# A nanobody against Thiomonas cytochrome c

Let's begin with the surface our nanobody covers on cytochrome c from Thiomonas. It is largely nonpolar: a helical patch of small side chains, a neighboring loop, and a second helical patch with charged residues at its edges.

Here is the target: MTLLKSLSLTVAGVLFTVGMAQAAPSAAISAKFGVCFACHGVDGHAILPTYPNLAGQNKDYLVQTLREFRDGKRPNDVMGPMAKPLSNNDIDEVAMYFADIKPGKK

And here is the starting binder: QVQLQESGGGLVQPGGSLRLSCIASGRTSSIFLIGWFRQVPGKERTFVSGINFLLDITYYVNSVKGRFTISRDRAKNTVYLQMNSLKPEDTAVYYCAALLFDEPKFYWGQGTQVTVSS

Predicted complex (target, then binder):
């Protein structure tokens, strides 16, 4: 029985493109903005129907609205006190975070 | 429908500690979040720390991280704020506030004064 001439194929490296799961927020984002997720969700989908979803809203609108809450120009019994500690840079960062989330159906 | 009562404020030297308590009564089973806020004279109330009752996740603003610890005692309907390494900039009236599942408004306590002074 001498017909076994099959070369052992070293398998050429097949690059598996592993589909990435939805990325978690960075440690820096979570440390600064974790409290926002208590009501708005880490994915920008509000945890209660009385709070707005933020996923995919326009960044400039989120920036303007957060500044208005913080500065008292848009009175709100909840978002006013919550926005108060935010710097202008904080507002830009969190607005970008939520605006970059795809508005989800699923 | 929810009442909150703070206690534990006082005068303390820099580097000292205080423990604030927030006792909730009324519709306490509807609370999903209790937070601590502080108000400096001439400014509005600002968020300091909170605890999510659904997930038992705690939140802190950066200026108090590592110094303040929020916790709760379910049996006593009480939330605590342990404040360590206190600084003069922590001087404020501290309020606890509750958010309920069915109302998008804070229920506020009366406040307790914390003064950090050498």
């Amino acid at each position: 029985m001498t017909l076994l001439k099959s070369l052992s194929l070293t398998v050429a490296g097949v690059l598996f493109t592993v589909g990435m799961a939805q990325a978690a927020p960075s440690a820096a984002i979570s440390a600064k903005f974790g409290v926002c997720f208590a009501c708005h969700g880490v994915d920008g989908h509000a945890i209660l129907p009385t709070y707005p979803n933020l996923a995919g809203q326009n960044k400039d609108y989120l920036v303007q609205t957060l500044r208005e809450f913080r500065d008292g120009k848009r009175p709100n019994d909840v978002m006013g006190p919550m926005a108060k500690p935010l710097s202008n840079n904080d507002i830009d960062e969190v607005a970008m975070y939520f605006a970059d989330i795809k508005p989800g159906k699923k | 429908q929810v009442q909150l009562q703070e206690s534990g404020g006082g005068l303390v030297q820099p580097g000292g500690s205080l423990r604030l308590s927030c006792i909730a009564s009324g519709r306490t089973s509807s609370i999903f979040l209790i937070g601590w806020f502080r108000q400096v004279p001439g400014k509005e109330r600002t968020f300091v720390s909170g605890i999510n009752f659904l997930l038992d996740i705690t939140y802190y603003v950066n200026s108090v991280k590592g110094r303040f610890t929020i916790s709760r005692d379910r049996a006593k309907n009480t939330v605590y704020l342990q404040m360590n390494s206190l600084k003069p900039e922590d001087t404020a009236v501290y309020y606890c506030a509750a958010l309920l599942f069915d109302e998008p408004k804070f229920y506020w306590g009366q406040g307790t004064q914390v003064t950090v002074s050498s």

Numbering runs sequentially along each chain, with no antibody scheme. Every structure and every effect on binding that I describe comes from computation, not experiment.

The binder's CDR2 lays Tyr59 on the target's Gly34, Val35 and Ala38, while CDR1 and CDR3 reach the loop around Leu48. CDR3 and the framework cover the target's Val78, Pro81 and Met82. We compare each mutant with the reference, meaning the best design so far.

## The helix around Val35 and Ala38

My prediction is that Y59P+L99W weakens binding sharply. The binder gives up Tyr59's ring on the helix and puts a bulkier residue where CDR3's Leu99 meets target Val78. No reliable pose emerges, and either substitution could be responsible.

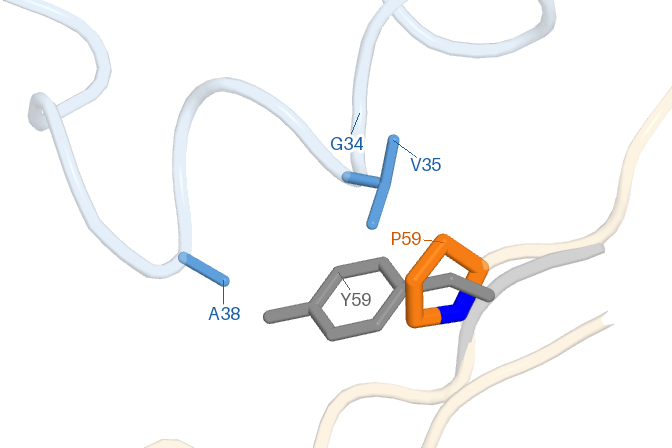
Y59P beside target Gly34, Val35 and Ala38, overlaid on the reference pose, with the old side chain gray, the new orange and the target blue. Dashes in these pictures mark polar contacts in a single prediction; some don't hold up in repeat predictions, and the text doesn't count them.

L33F: a worse binder, by prediction. In CDR1, Leu33 only grazes target Ala38. The mutant has no dependable pose, so we cannot say what the ring does here.

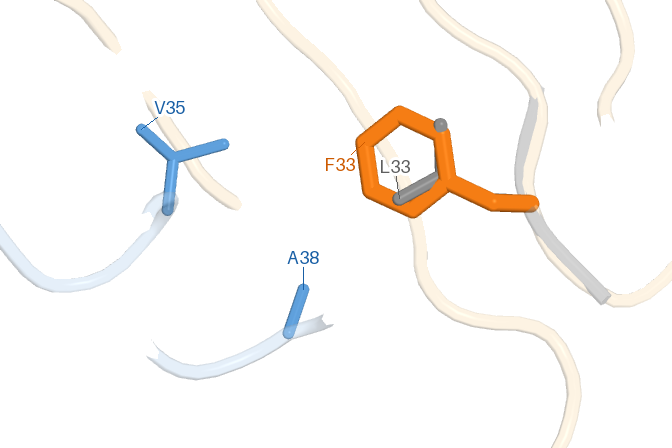
L33F beside target Val35 and Ala38, overlaid on the reference pose.

We try Y59Q alone, and modelled binding drops steeply, again without a trustworthy pose. I infer that a flat ring covers the small Gly34, Val35 and Ala38 of the target better than a flexible amide can.

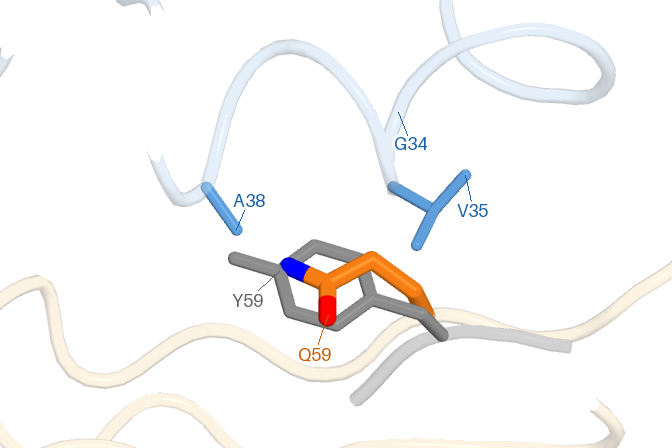
Y59Q with target Gly34, Val35 and Ala38.

## CDR3 and CDR1

In this binder, P104Y reduces predicted binding. CDR3's Pro104 rests against target Thr50, and the mutant's placement is uncertain. Tyrosine may be too large, or the loop may miss proline's rigidity.

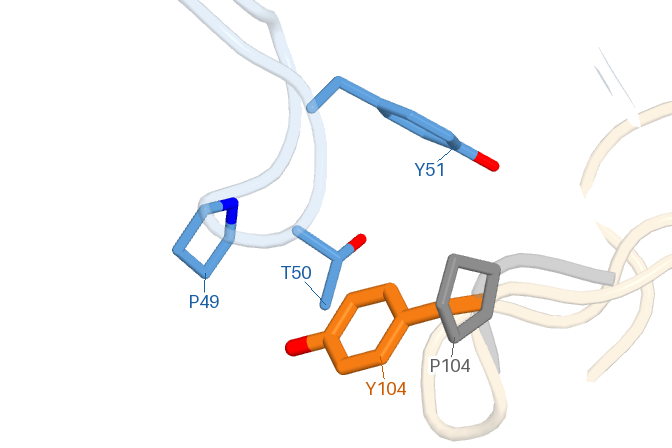
P104Y near target Pro49, Thr50 and Tyr51, overlaid on the reference pose.

With the reference as the baseline, L33F+F101L leaves computed affinity about the same. But the binder docks differently. Its Phe33 now lies on target Gly34, Val35 and Ala38, while position 101 in CDR3 trades Leu48 for Ala27. We keep the starting design.

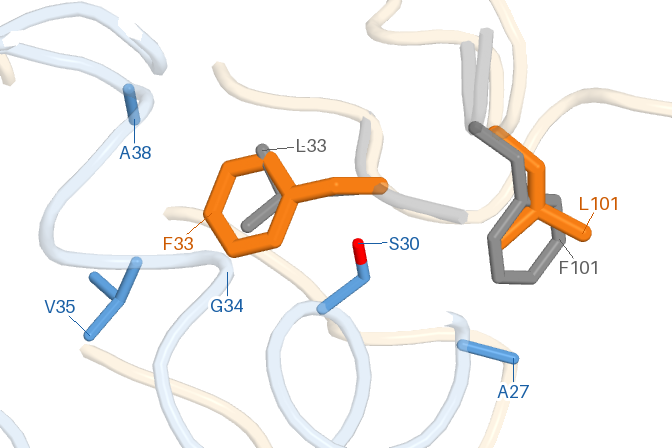
F101L+L33F with target Ala27, Ser30, Gly34, Val35 and Ala38, the reference overlaid on the mutant's pose.

I expect F32S to weaken binding greatly. CDR1's Phe32 nestles against target Cys39, Leu48 and Tyr51, and the serine mutant finds no convincing pose. Serine is probably too small to fill that space.

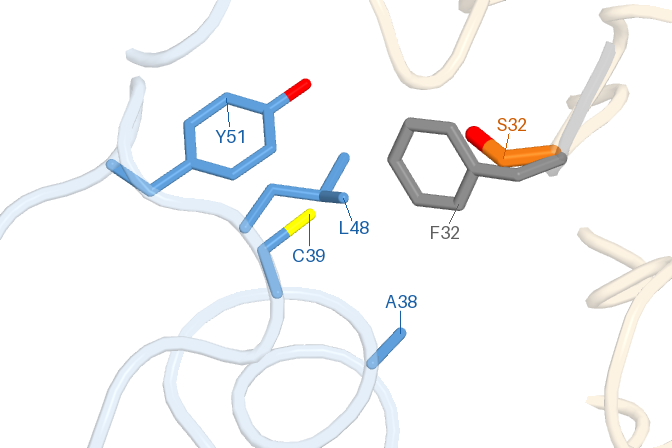
F32S near target Ala38, Cys39, Leu48 and Tyr51, overlaid on the reference pose.

L33R: a much worse binder in the model. Leucine's light touch on target Ala38 gives way to an unresolved pose. A long, charged side chain plausibly suits this nonpolar patch poorly.

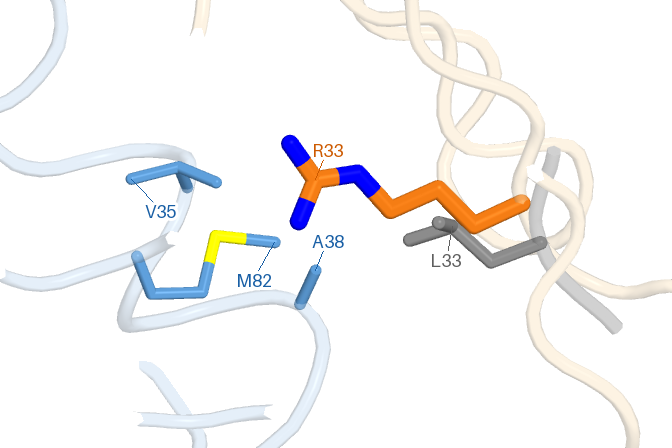
L33R with target Val35, Ala38 and Met82.

## CDR2 and CDR1

We try F53L, and predicted binding rises. Neither residue at this CDR2 position touches the target consistently, so the effect appears indirect. Elsewhere, binder Phe32 swaps target Leu48 for Ile47, and Pro104 picks up Tyr51. This mutant becomes the reference.

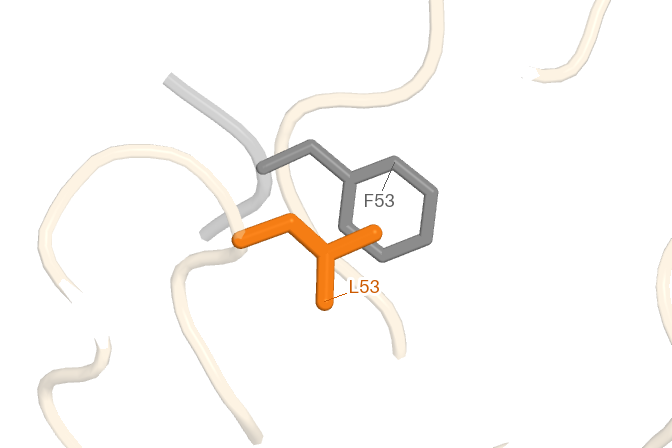
F53L, with no target residue near enough to draw.

In this binder, F32H+L33F boosts modelled binding. His32 lets go of target Cys39, stays against Ile47 and Tyr51, and adds a hydrogen bond to Tyr51, as a polar ring can. Position 33, which had no consistent contact, now presses on Val35 and Ala38.

Remember that L33F alone loses ground in the starting design, so its value seems to depend on its surroundings. We carry both substitutions forward without dividing the credit.

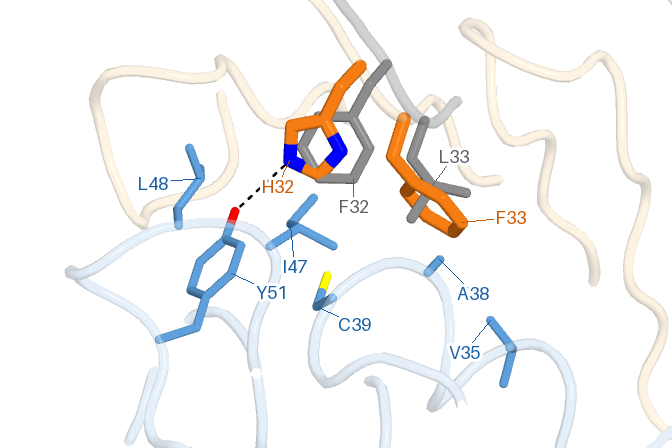
F32H+L33F with target Val35, Ala38, Cys39, Ile47, Leu48 and Tyr51.

Against this reference, Y59H+F101D keeps predicted affinity near baseline. His59 loses target Ala38 but retains Gly34 and Val35, and hydrogen-bonds to the Val35 backbone. Asp101 still meets Leu48, while binder Leu99 leaves Val78. That fits a preference for a ring at 59, though the two effects could offset each other. The reference stands.

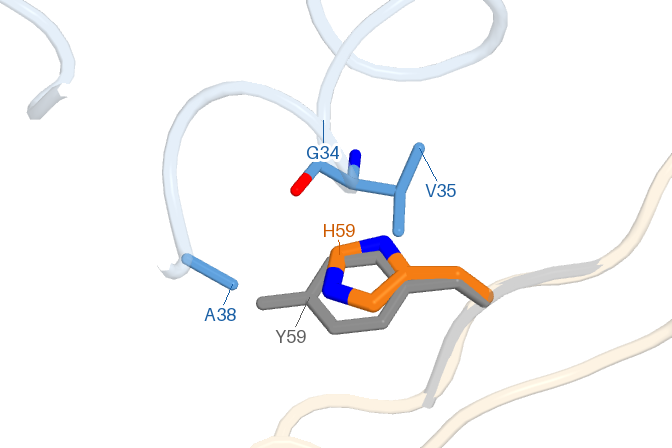
Y59H with target Gly34, Val35 and Ala38.

My prediction is that H32F+N52D weakens binding severely. The pose shifts, and the restored Phe32 loses histidine's hold on target Ile47 and Tyr51, hydrogen bond included. CDR2's position 52 goes from brushing Ala38 to brushing Ser30 and Ala31, and binder Leu99 comes off Val78. The lost bond, the new charge or both may be to blame.

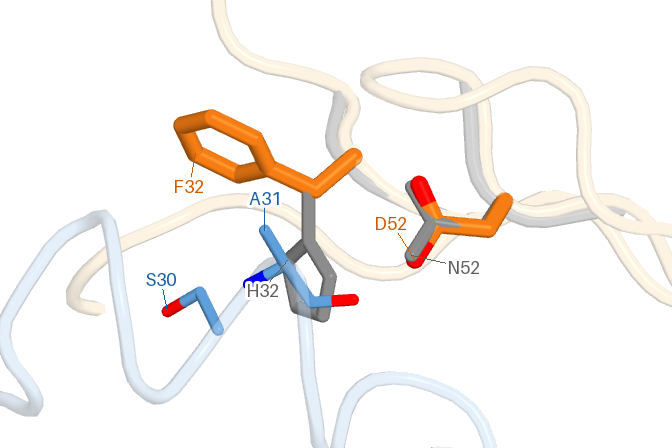
H32F+N52D with target Ser30 and Ala31, the reference overlaid on the mutant's pose.

## CDR3 and CDR2

F101W+F106L: a worse binder, as computed. Trp101 adds target Ile47 to its Leu48 contact, but binder His32 loses Ile47. Meanwhile, in CDR3, Leu106 keeps Val78 without reaching Met82 as phenylalanine does. Crowding at one site or thinner packing at the other could explain it.

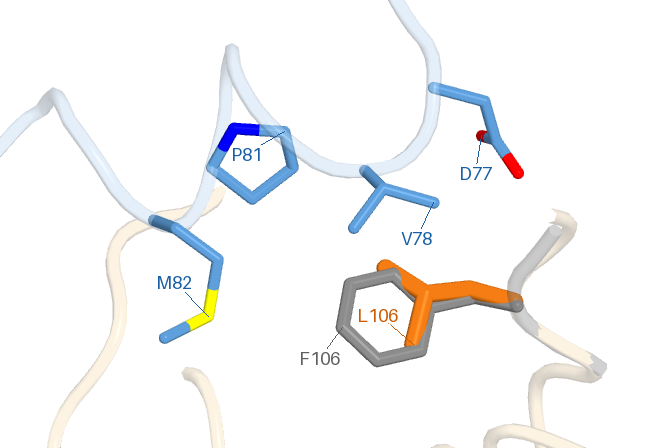
F106L with target Asp77, Val78, Pro81 and Met82.

We try N52S, and binding rises, according to the model. Serine, like asparagine, only skims target Ala38, so the contacts don't explain the gain. Perhaps a smaller residue lets CDR2 settle more easily. This is our new reference.

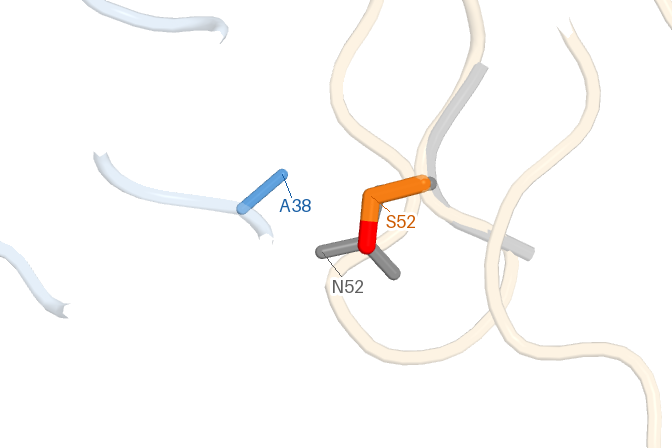
N52S with target Ala38.

In this binder, S52Y+P104Y greatly reduces predicted binding. The nanobody takes another pose, with Tyr52 on target Ser30 and Ala31 instead of near Ala38. Tyr104 abandons proline's partners, Thr50 and Tyr51, for Gln22, Val42 and Asp43, and hydrogen-bonds to the backbone of Gln22 and Ala23. New contacts need not mean a better interface.

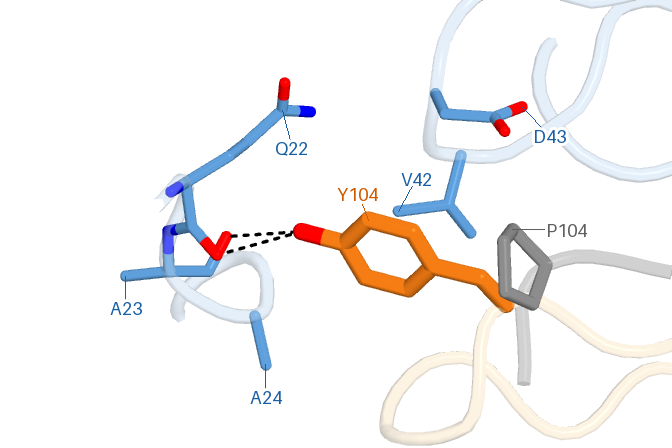
P104Y with target Gln22, Ala23, Ala24, Val42 and Asp43, the reference overlaid on the mutant's pose.

With the reference as the baseline, I57A+K105E raises computed affinity. Position 57 in CDR2 has no stable contact before or after. In CDR3, Lys105 only grazes target Asp77 and Val78, and Glu105 puts a like charge near Asp77. Binder Pro104 also loses Thr50 and Tyr51, and Phe106 loses Met82. These contacts don't account for the gain, and we carry the pair forward together.

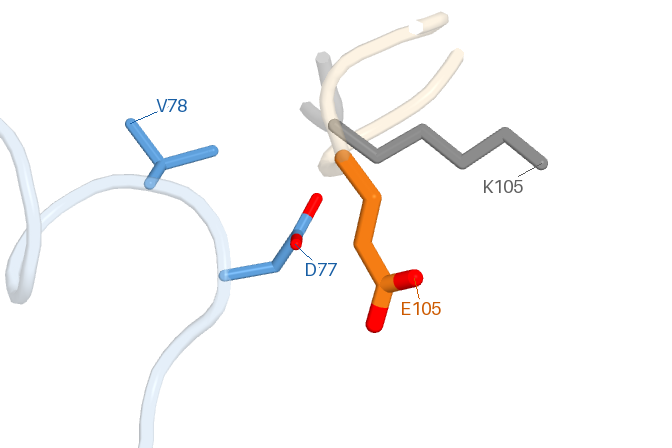
K105E with target Asp77 and Val78.

I expect P104F+E105Y to weaken binding. Yet the contacts look attractive: Phe104 meets target Thr50 where proline only skims Val78, Tyr105 lies against Asp77 without the charge conflict, and binder Phe106 regains Met82. They leave the loss unexplained, although every ring substituted for Pro104 accompanies a decline.

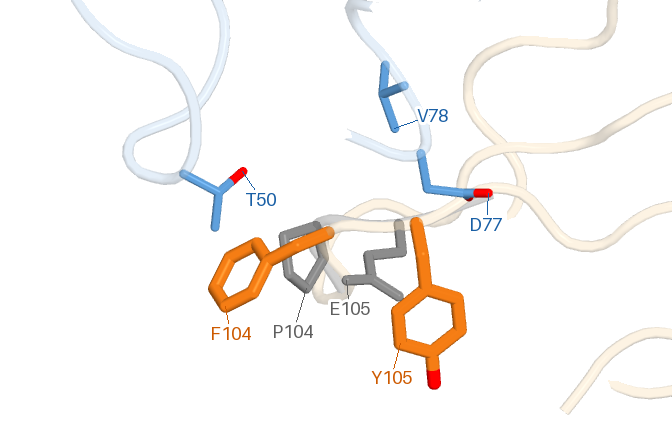
E105Y+P104F with target Thr50, Asp77 and Val78.

## What this target wants

The best design carries F32H+L33F+N52S+F53L+I57A+K105E. It is predicted to bind far better than the start, with a confidently modelled interface.

Its sequence is: QVQLQESGGGLVQPGGSLRLSCIASGRTSSIHFIGWFRQVPGKERTFVSGISLLLDATYYVNSVKGRFTISRDRAKNTVYLQMNSLKPEDTAVYYCAALLFDEPEFYWGQGTQVTVSS

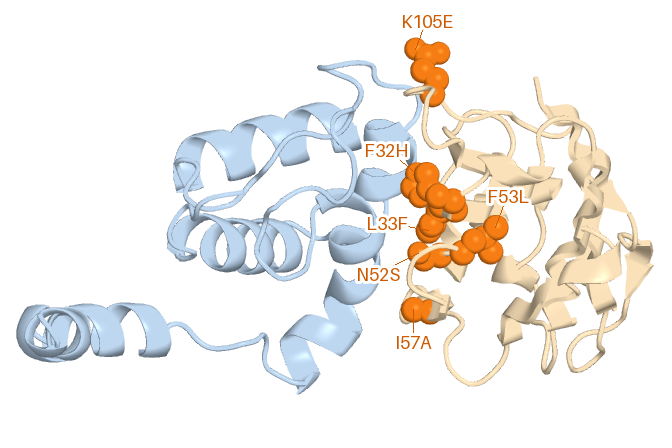
The final complex, with the target pale blue, the binder pale orange and side chains that differ from the start as orange spheres.

The predictions favor rings on the target's first helical patch and its neighboring loop. Binder position 59 wants tyrosine, or possibly histidine, over Gly34 and Val35. His32 hydrogen-bonds to target Tyr51 and is favored together with Phe33 on Val35 and Ala38. Binder Leu55 also covers Ala38, and Phe101 meets Leu48.

On the second patch, the models rely on nonpolar side chains: binder Leu99 and Phe106 on Val78, and framework Phe37, Phe47, Val61 and Trp108 across Pro81, Met82 and Pro85. At the edges, binder Glu44 forms a salt bridge with target Lys84, while Trp108 and the Phe106 backbone hydrogen-bond to Asp77. The framework positions are never varied, so their best residues remain unknown.

In CDR2, the predictions favor smaller side chains, serine at 52 and leucine at 53, while Ala57 is supported only alongside Glu105. They argue against serine at 32, arginine at 33, glutamine at 59 and an aromatic replacement for Pro104. Aspartate and tyrosine at 52 are also suspect, though each appears only in a pair.